Client: The target is the ribosomal protein S18 acetylase RimI-like enzyme from Acidobacteriaceae, possibly just one domain of it. Its sequence is: MAFTIRPGELGDAAGIALVHVQSWKSTYRGIVPDTYLAALEIESRAEMWKGQLLSGDSLIFVAEDESGVVGFAAAGSLRESVDDYDAELYAIYLLDTRQRQGAGRMLVHALAVGLRARGFKSFLVWVLEQNPSVSFYKSLGGVQVAQKSVEIGGVYLPEIACGWSSIDQLVL

The starting nanobody is: QVQLVETGGGLVQPGGSLRLSCTASGFTFKNNFMTWYRQAPGKQRELVAVIDSKSGRTNYTDSVRGRFTISRDNTKNMVYLQMNSLKPEDTAVYYCNVVGSYSWGQGTQVTVSS

Folding the sequences together gives this model.
Amino acid sequence: MAFTIRPGELGDAAGIALVHVQSWKSTYRGIVPDTYLAALEIESRAEMWKGQLLSGDSLIFVAEDESGVVGFAAAGSLRESVDDYDAELYAIYLLDTRQRQGAGRMLVHALAVGLRARGFKSFLVWVLEQNPSVSFYKSLGGVQVAQKSVEIGGVYLPEIACGWSSIDQLVL
Amino acid sequence: QVQLVETGGGLVQPGGSLRLSCTASGFTFKNNFMTWYRQAPGKQRELVAVIDSKSGRTNYTDSVRGRFTISRDNTKNMVYLQMNSLKPEDTAVYYCNVVGSYSWGQGTQVTVSS
Repeated sequence: MAFTIRPGELGDAAGIALVHVQSWKSTYRGIVPDTYLAALEIESRAEMWKGQLLSGDSLIFVAEDESGVVGFAAAGSLRESVDDYDAELYAIYLLDTRQRQGAGRMLVHALAVGLRARGFKSFLVWVLEQNPSVSFYKSLGGVQVAQKSVEIGGVYLPEIACGWSSIDQLVL
Repeated sequence: QVQLVETGGGLVQPGGSLRLSCTASGFTFKNNFMTWYRQAPGKQRELVAVIDSKSGRTNYTDSVRGRFTISRDNTKNMVYLQMNSLKPEDTAVYYCNVVGSYSWGQGTQVTVSS
């Protein structure tokens, strides 16, 4: 089934939040504490995404089919300095039923073109080392450029940054 | 669905100018990023220029920066590429597109030859 990639709009906040919460619960089961995952609330996520959409500071794209929003991605300036990088993928998620159909690559491509329009030249993503999506980022040409430890739900987990030194690697 | 029609190509001598036009339909034009790509014989299609939906900000591949200008008219659903100081290396089929679309138009041929 075909899907559309388009810029996120204010009315998408609830659909984005649903994808975000459901994908976290499925992706991070067994990695992030269950009590943290159980406490995630769609309503609070929708308010957060509404704020992001209103501000316009972040680039937000959605993947949409006949059922509505089935995926999204968000990016903007670095939240934490990493030498030689200027842009960060904040989030990319797809409902399980729409994974492995190319939408992830299309969302990253859309973000990369949008970031390039805004003058960004490089791109990275922080990802939990245990997250299977590390292989997705490497398949797009990302390489490990940094690492850190983050606390989620009272536990410390290793994160790595996968980076692209030129955003042009992602705009083709 | 998405439909893109490119016009304005032609044969021009080095140093000359052309203005390409793209008419777009099948999506909400004013909310989308618009692009120009080009494909020279035997090469992959490459991004040439991009224009942001809201800010009007633009960016270009290095080989055309300062010579090409992308612009848009949201009332007519059109995007343009003004191409100045043309060089033989600019010879290609030029395509517009909307970010996220797999649909491509026929393109318009630009040939820069003495």

Consultant: All the structures and effects on binding here are a model's predictions, presumably reasonable guesses, and none has been measured.

Client: Numbering straight along each chain, does Y to D at position 102 make this nanobody a weaker binder of the target?

Consultant: Yes, it is predicted to be weaker. The edit replaces an aromatic ring in the binder's CDR3 with a short, negatively charged side chain. The model cannot place either version on the target with confidence, so there are no contacts to explain the drop. The starting design remains the parent sequence.

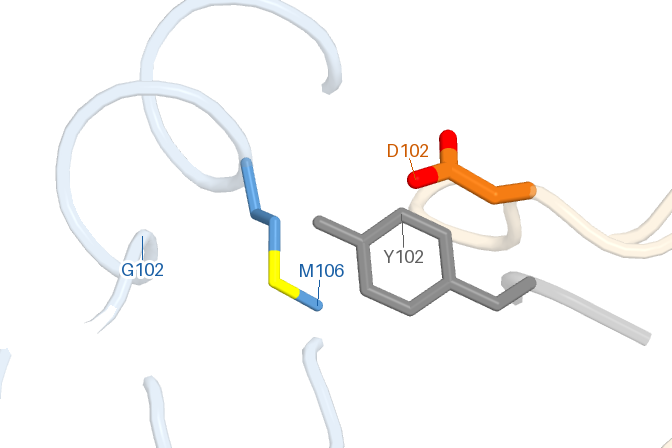
Y to D at position 102 is shown near target G102 and M106, with the old side chain in gray, the new one in orange and the target's residues in blue. The close-ups each come from a single predicted structure, whose polar contacts are dashed; the text counts only contacts that most of the models share.

Client: Is binding impaired by N to V at position 32?

Consultant: Yes, the prediction is that it's impaired, so the edit is dropped. This CDR1 residue trades an amide that can form hydrogen bonds for a branched hydrocarbon. The binding pose is uncertain before and after, which leaves the cause open.

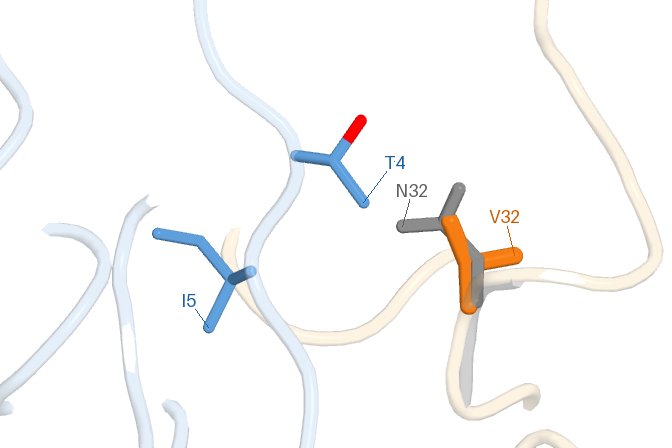
N to V at position 32 is shown near target T4 and I5, with the old binder laid onto the new pose.

Client: Does Y to L at position 102 strengthen or weaken the complex with the target?

Consultant: It does neither in the model, and the parent sequence stays. Since leucine is tolerated where aspartate is not, hydrophobic character may matter more here than the ring itself. That is a tentative reading, as there is still no reliable pose.

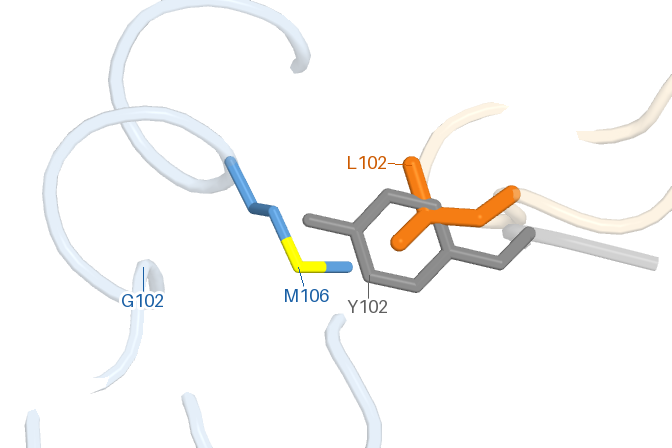
Y to L at position 102 is shown near target G102 and M106.

Client: Is the variant with G to Y at position 100 an improvement over the parent sequence?

Consultant: No, it's a predicted step backward, and we keep the glycine. Tyrosine adds bulk to CDR3 and restricts a flexible point in the backbone. Either could be costly, but neither version docks convincingly enough to tell.

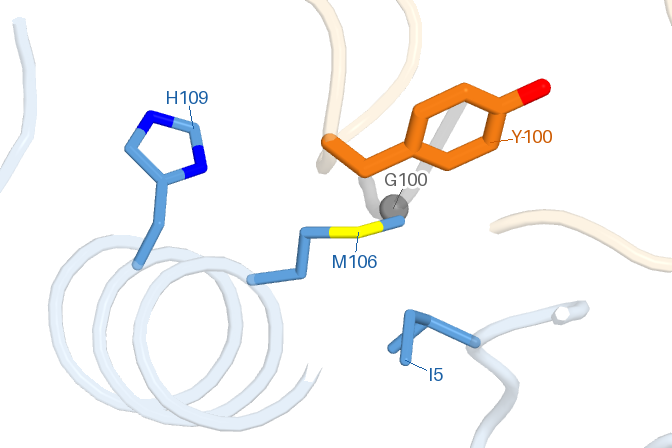
G to Y at position 100 is shown near target I5, M106 and H109.

Client: Does V to L at position 99 make it a weaker binder?

Consultant: Yes, weaker by prediction, so valine stays. Leucine keeps this CDR3 position hydrophobic but is longer and branches farther from the backbone. Shape may therefore matter, though no trustworthy contacts are available to show how.

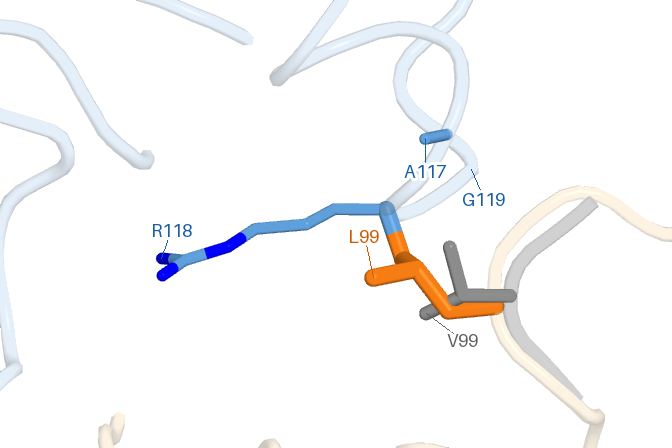
V to L at position 99 is shown near target A117, R118 and G119, with the old binder laid onto the new pose.

Client: Is binding impaired by combining F to I at position 33, R to F at position 57 and Y to I at position 102?

Consultant: Not at all; predicted binding is enhanced, and this becomes the parent sequence. The nanobody now settles into a definite pose. Its I33, in CDR1, rests against F61 on a target strand, a natural hydrophobic pairing. Its F57, in CDR2, lies against R118 on a target helix, while its I102 makes no consistent contact.

An aromatic ring can pack along an arginine side chain, whereas the old R57 would bring positive charge toward positive charge. That could be part of the gain, but the edits arrive together and none can take the credit alone.

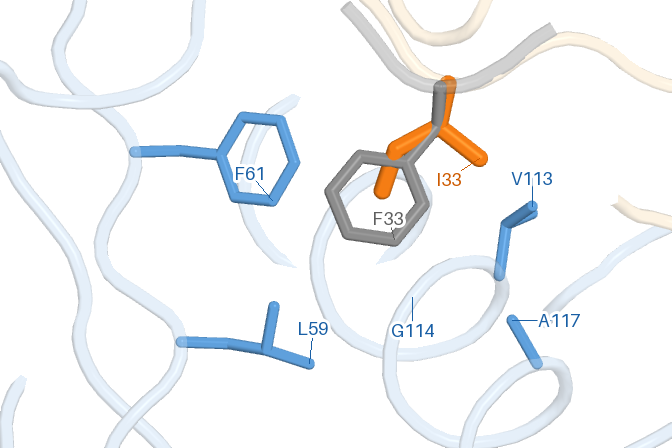
F to I at position 33 is shown with target L59, F61, V113, G114 and A117.

Client: On this new parent sequence, does N to V at position 32 strengthen or weaken the complex?

Consultant: It weakens the modelled complex greatly, and we keep asparagine. The binder's N32 sits against target P7, and with valine the pose becomes unreliable. A hydrophobic residue might seem a good partner for proline, yet valine does worse in both backgrounds. Perhaps asparagine supports the shape of CDR1, which the contact alone would not reveal.

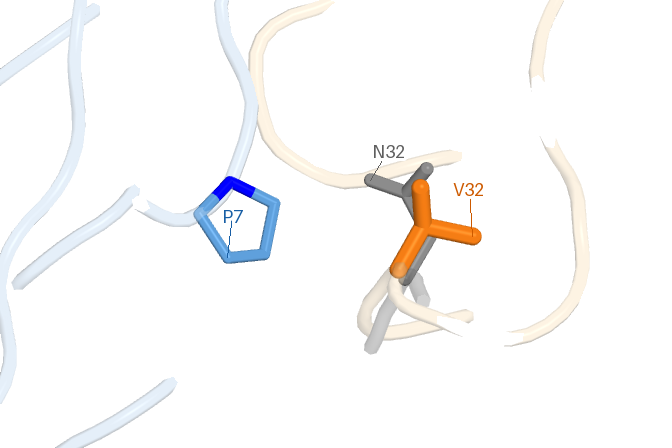
N to V at position 32 is shown beside target P7.

Client: Is the variant with I to L at position 33, F to Y at position 57 and N to H at position 59 an improvement?

Consultant: No, the model makes it a large step backward, and the parent sequence stands. In the parent, binder I33 touches target F61 and binder F57 touches target R118. The binder's N59, in CDR2, hydrogen bonds to the backbone of target R116 and packs against R116 and A117. The variant has no dependable pose. Leucine changes the branching, tyrosine adds a hydroxyl and histidine changes the hydrogen-bond geometry, and this round cannot separate their effects.

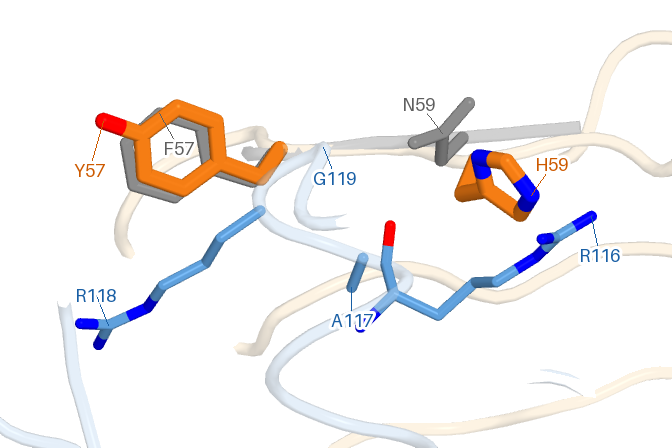
N to H at position 59 and F to Y at position 57 are shown with target R116, A117, R118 and G119.

Client: Does F to Y at position 57, by itself, make it a weaker binder?

Consultant: No, a stronger one in the prediction, and the edit joins the parent sequence. The ring lies against target R118 just as before. The hydroxyl may suit that polar neighbourhood, although no new hydrogen bond appears to account for the gain. It also suggests that the previous round's loss comes from the edit at 33, the edit at 59 or the combination.

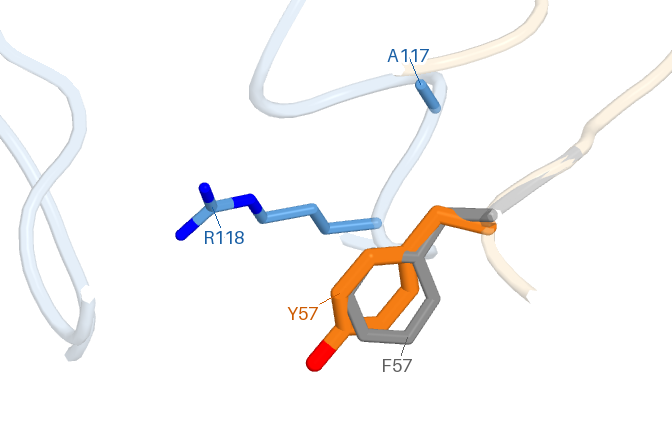
F to Y at position 57 is shown with target A117 and R118.

Client: Is binding impaired by T to Y at position 58?

Consultant: Not at all; it's expected to be enhanced, so Y58 is carried forward. The threonine in CDR2 only grazes target A117. With tyrosine, the binder's backbone at this position forms a hydrogen bond with the backbone of A117. Because that bond involves no side-chain atoms, the ring probably helps indirectly, perhaps by favoring a backbone shape that meets the end of the target helix.

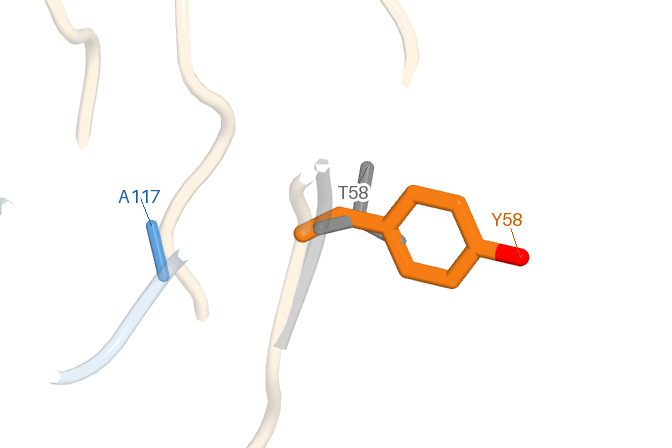
T to Y at position 58 is shown beside target A117.

Client: Does G to W at position 100 strengthen or weaken the complex?

Consultant: It weakens it sharply, according to the model, and glycine stays. The glycine makes only glancing contact with target I5 and M106. Tryptophan packs against I5 and hydrogen bonds to its backbone, and the backbone of binder V99 gains a hydrogen bond to target H109. However, the binder's framework residue Y37 loses its hydrogen bond to the backbone of target V171.

The large ring may shift the nanobody out of its better fit, so added contacts are no guarantee of a better design. Tyrosine also does worse here in the earlier round, which fits a position with little tolerance for bulk.

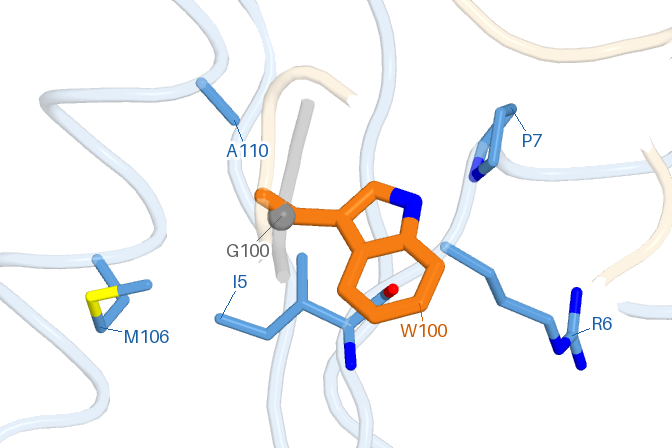
G to W at position 100 is shown with target I5, R6, P7, M106 and A110.

Client: Is the variant with V to W at position 50 an improvement over the parent sequence?

Consultant: No, it's a big step backward in predicted binding, and we discard it. The binder's V50, in CDR2, fits against V113 and A117, small hydrophobic residues a turn apart on the target helix. With tryptophan the model no longer finds a convincing pose. Most likely the surfaces are already close, leaving no room for such a large ring.

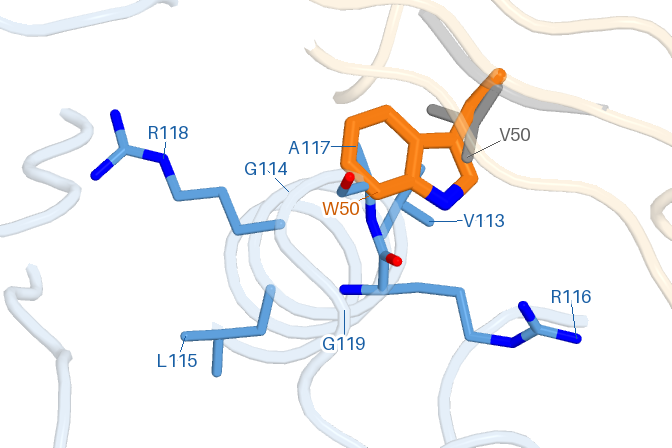
V to W at position 50 is shown with target residues V113 through G119, with the variant laid onto the earlier design's pose.

Client: Do T to S at position 35, K to R at position 54 and Y to R at position 57 together make it a weaker binder?

Consultant: Yes, far weaker by prediction, so none is kept. In the parent sequence, binder T35 brushes target V113. Binder K54 hydrogen bonds to the backbone of target G56 and sits near the like charge of R118, against which binder Y57 packs. The variant has no clear pose. Replacing that ring with another positive charge near R118 is a plausible culprit, and it restores the R57 of the poorly docked starting design. Still, the other edits could contribute.

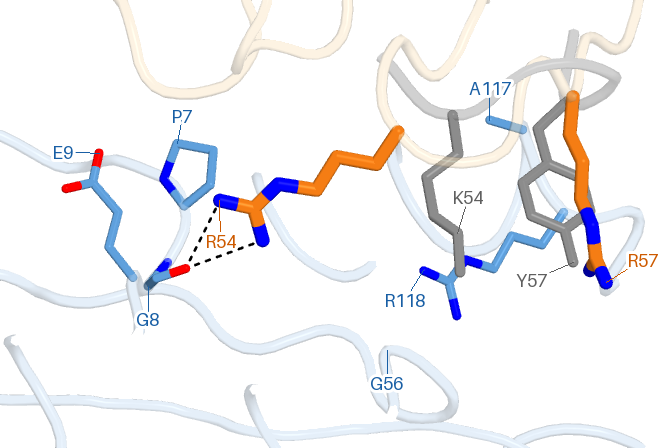
K to R at position 54 and Y to R at position 57 are shown with target P7, G8, E9, G56, A117 and R118.

Client: Is binding impaired by D to Y at position 52, K to Q at position 54 and N to D at position 59?

Consultant: Yes, the model has it severely impaired, and the parent sequence is unchanged. The binder's D52 forms a salt bridge with target R118, which tyrosine cannot do. Glutamine removes the like charge of binder K54 but may not reach the backbone of target G56. Aspartate at 59 lacks the amide NH2 that probably bonds to the backbone of target R116. The pose becomes uncertain, and I can't assign that to any one of these CDR2 edits.

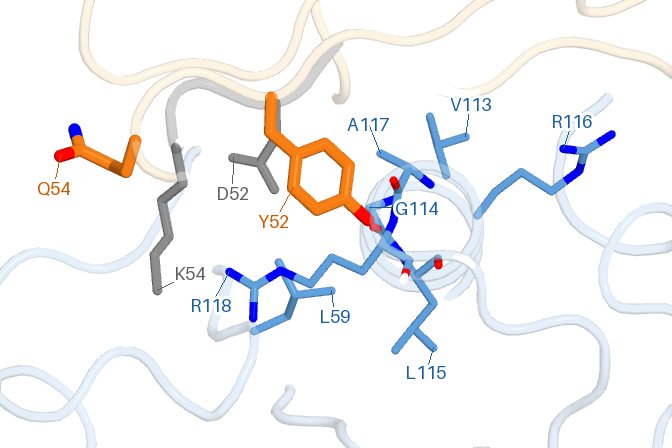
D to Y at position 52 and K to Q at position 54 are shown with target L59 and V113 through R118, with the variant laid onto the earlier design's pose.

Client: Does N to K at position 59 strengthen or weaken the complex?

Consultant: It weakens the predicted complex a great deal, so asparagine stays. Binder N59 hydrogen bonds to the backbone of target R116 and nestles against A117, while the lysine variant cannot be placed reliably. Lysine is longer and brings positive charge toward an arginine-rich patch. The variants carrying histidine or aspartate here also fare badly, albeit with other edits, so a short, neutral amide seems the best fit.

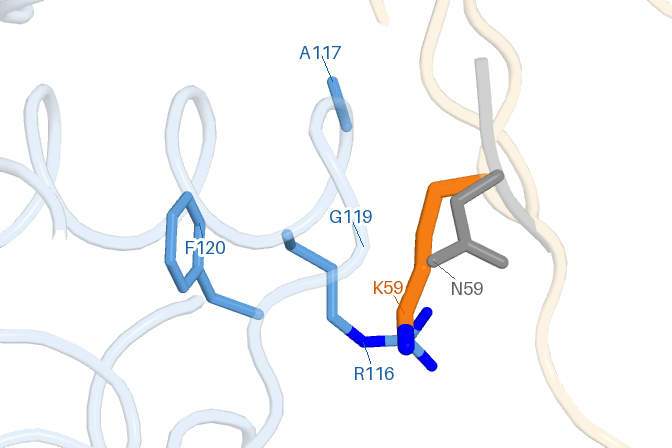
N to K at position 59 is shown with target R116, A117, G119 and F120, with the variant laid onto the earlier design's pose.

Client: Is the variant with I to M at position 102 an improvement?

Consultant: No, it's on par in the model, and we keep isoleucine. Binder I102 only skims target M106, whereas the longer, more flexible methionine packs against it. That closer contact brings no clear benefit, suggesting a peripheral position that accepts various hydrophobic side chains.

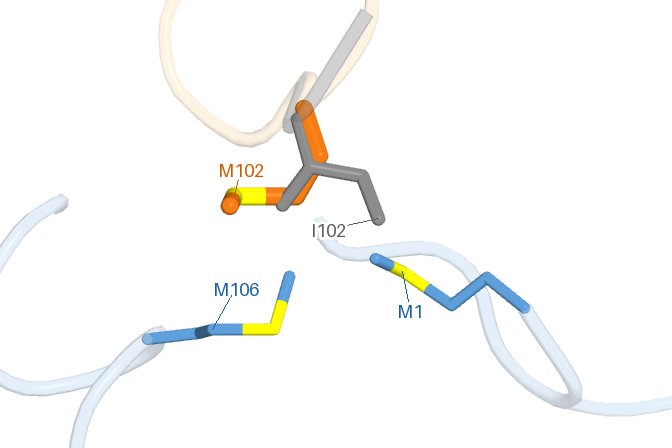
I to M at position 102 is shown with target M1 and M106.

Client: Does D to G at position 52 make it a weaker binder?

Consultant: Yes, it is expected to be much weaker, and aspartate stays. Glycine removes the salt bridge to target R118, and the model loses confidence in the pose. The variant with tyrosine here lacks that charge too, so the pairing looks like an anchor, though glycine might also loosen CDR2.

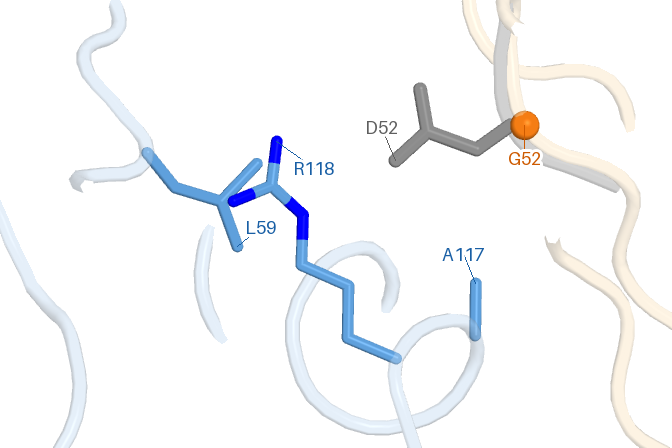
D to G at position 52 is shown with target L59, A117 and R118, with the variant laid onto the earlier design's pose.

Client: Which design comes out best overall?

Consultant: The parent sequence we now hold. Relative to the start, it carries F to I at position 33, R to Y at position 57, T to Y at position 58 and Y to I at position 102. Its predicted binding is far better, and its interface is modelled with confidence. Its sequence is: QVQLVETGGGLVQPGGSLRLSCTASGFTFKNNIMTWYRQAPGKQRELVAVIDSKSGYYNYTDSVRGRFTISRDNTKNMVYLQMNSLKPEDTAVYYCNVVGSISWGQGTQVTVSS

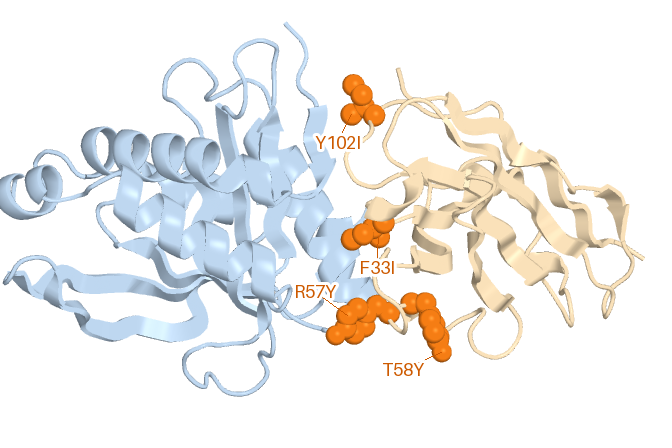
The whole final complex is shown with the target in pale blue, the binder in pale orange and the side chains that differ from the start as orange spheres.

Client: What does this target want from a binder?

Consultant: The predictions favor a close fit along the target helix from H109 to R118, with CDR2 holding its end. Target R118 suits an acidic partner at binder position 52 and an aromatic ring at 57, where tyrosine beats phenylalanine. The backbone of target R116 and A117 takes hydrogen bonds from the binder's N59 and the backbones of Y58 and Y60.

Compact hydrophobic side chains suit the neighboring surface, with binder V50 on target V113 and A117, and binder V99 on target F61, A110 and V113. Isoleucine at 33 belongs to the best design, though its effect is never isolated. Around this core, binder N32 meets target P7, binder K54 bonds to the backbone of target G56, and the framework contributes Y37 at target H109 and V171, and L47 at V171. Binder position 102 is more forgiving among hydrophobic residues.

The predictions argue against large rings at binder positions 50 and 100, valine at 32, and losing the acid at 52 or the amide at 59. They also suggest avoiding more positive charge near target R116 and R118, which already have the binder's R65 and K54 close by.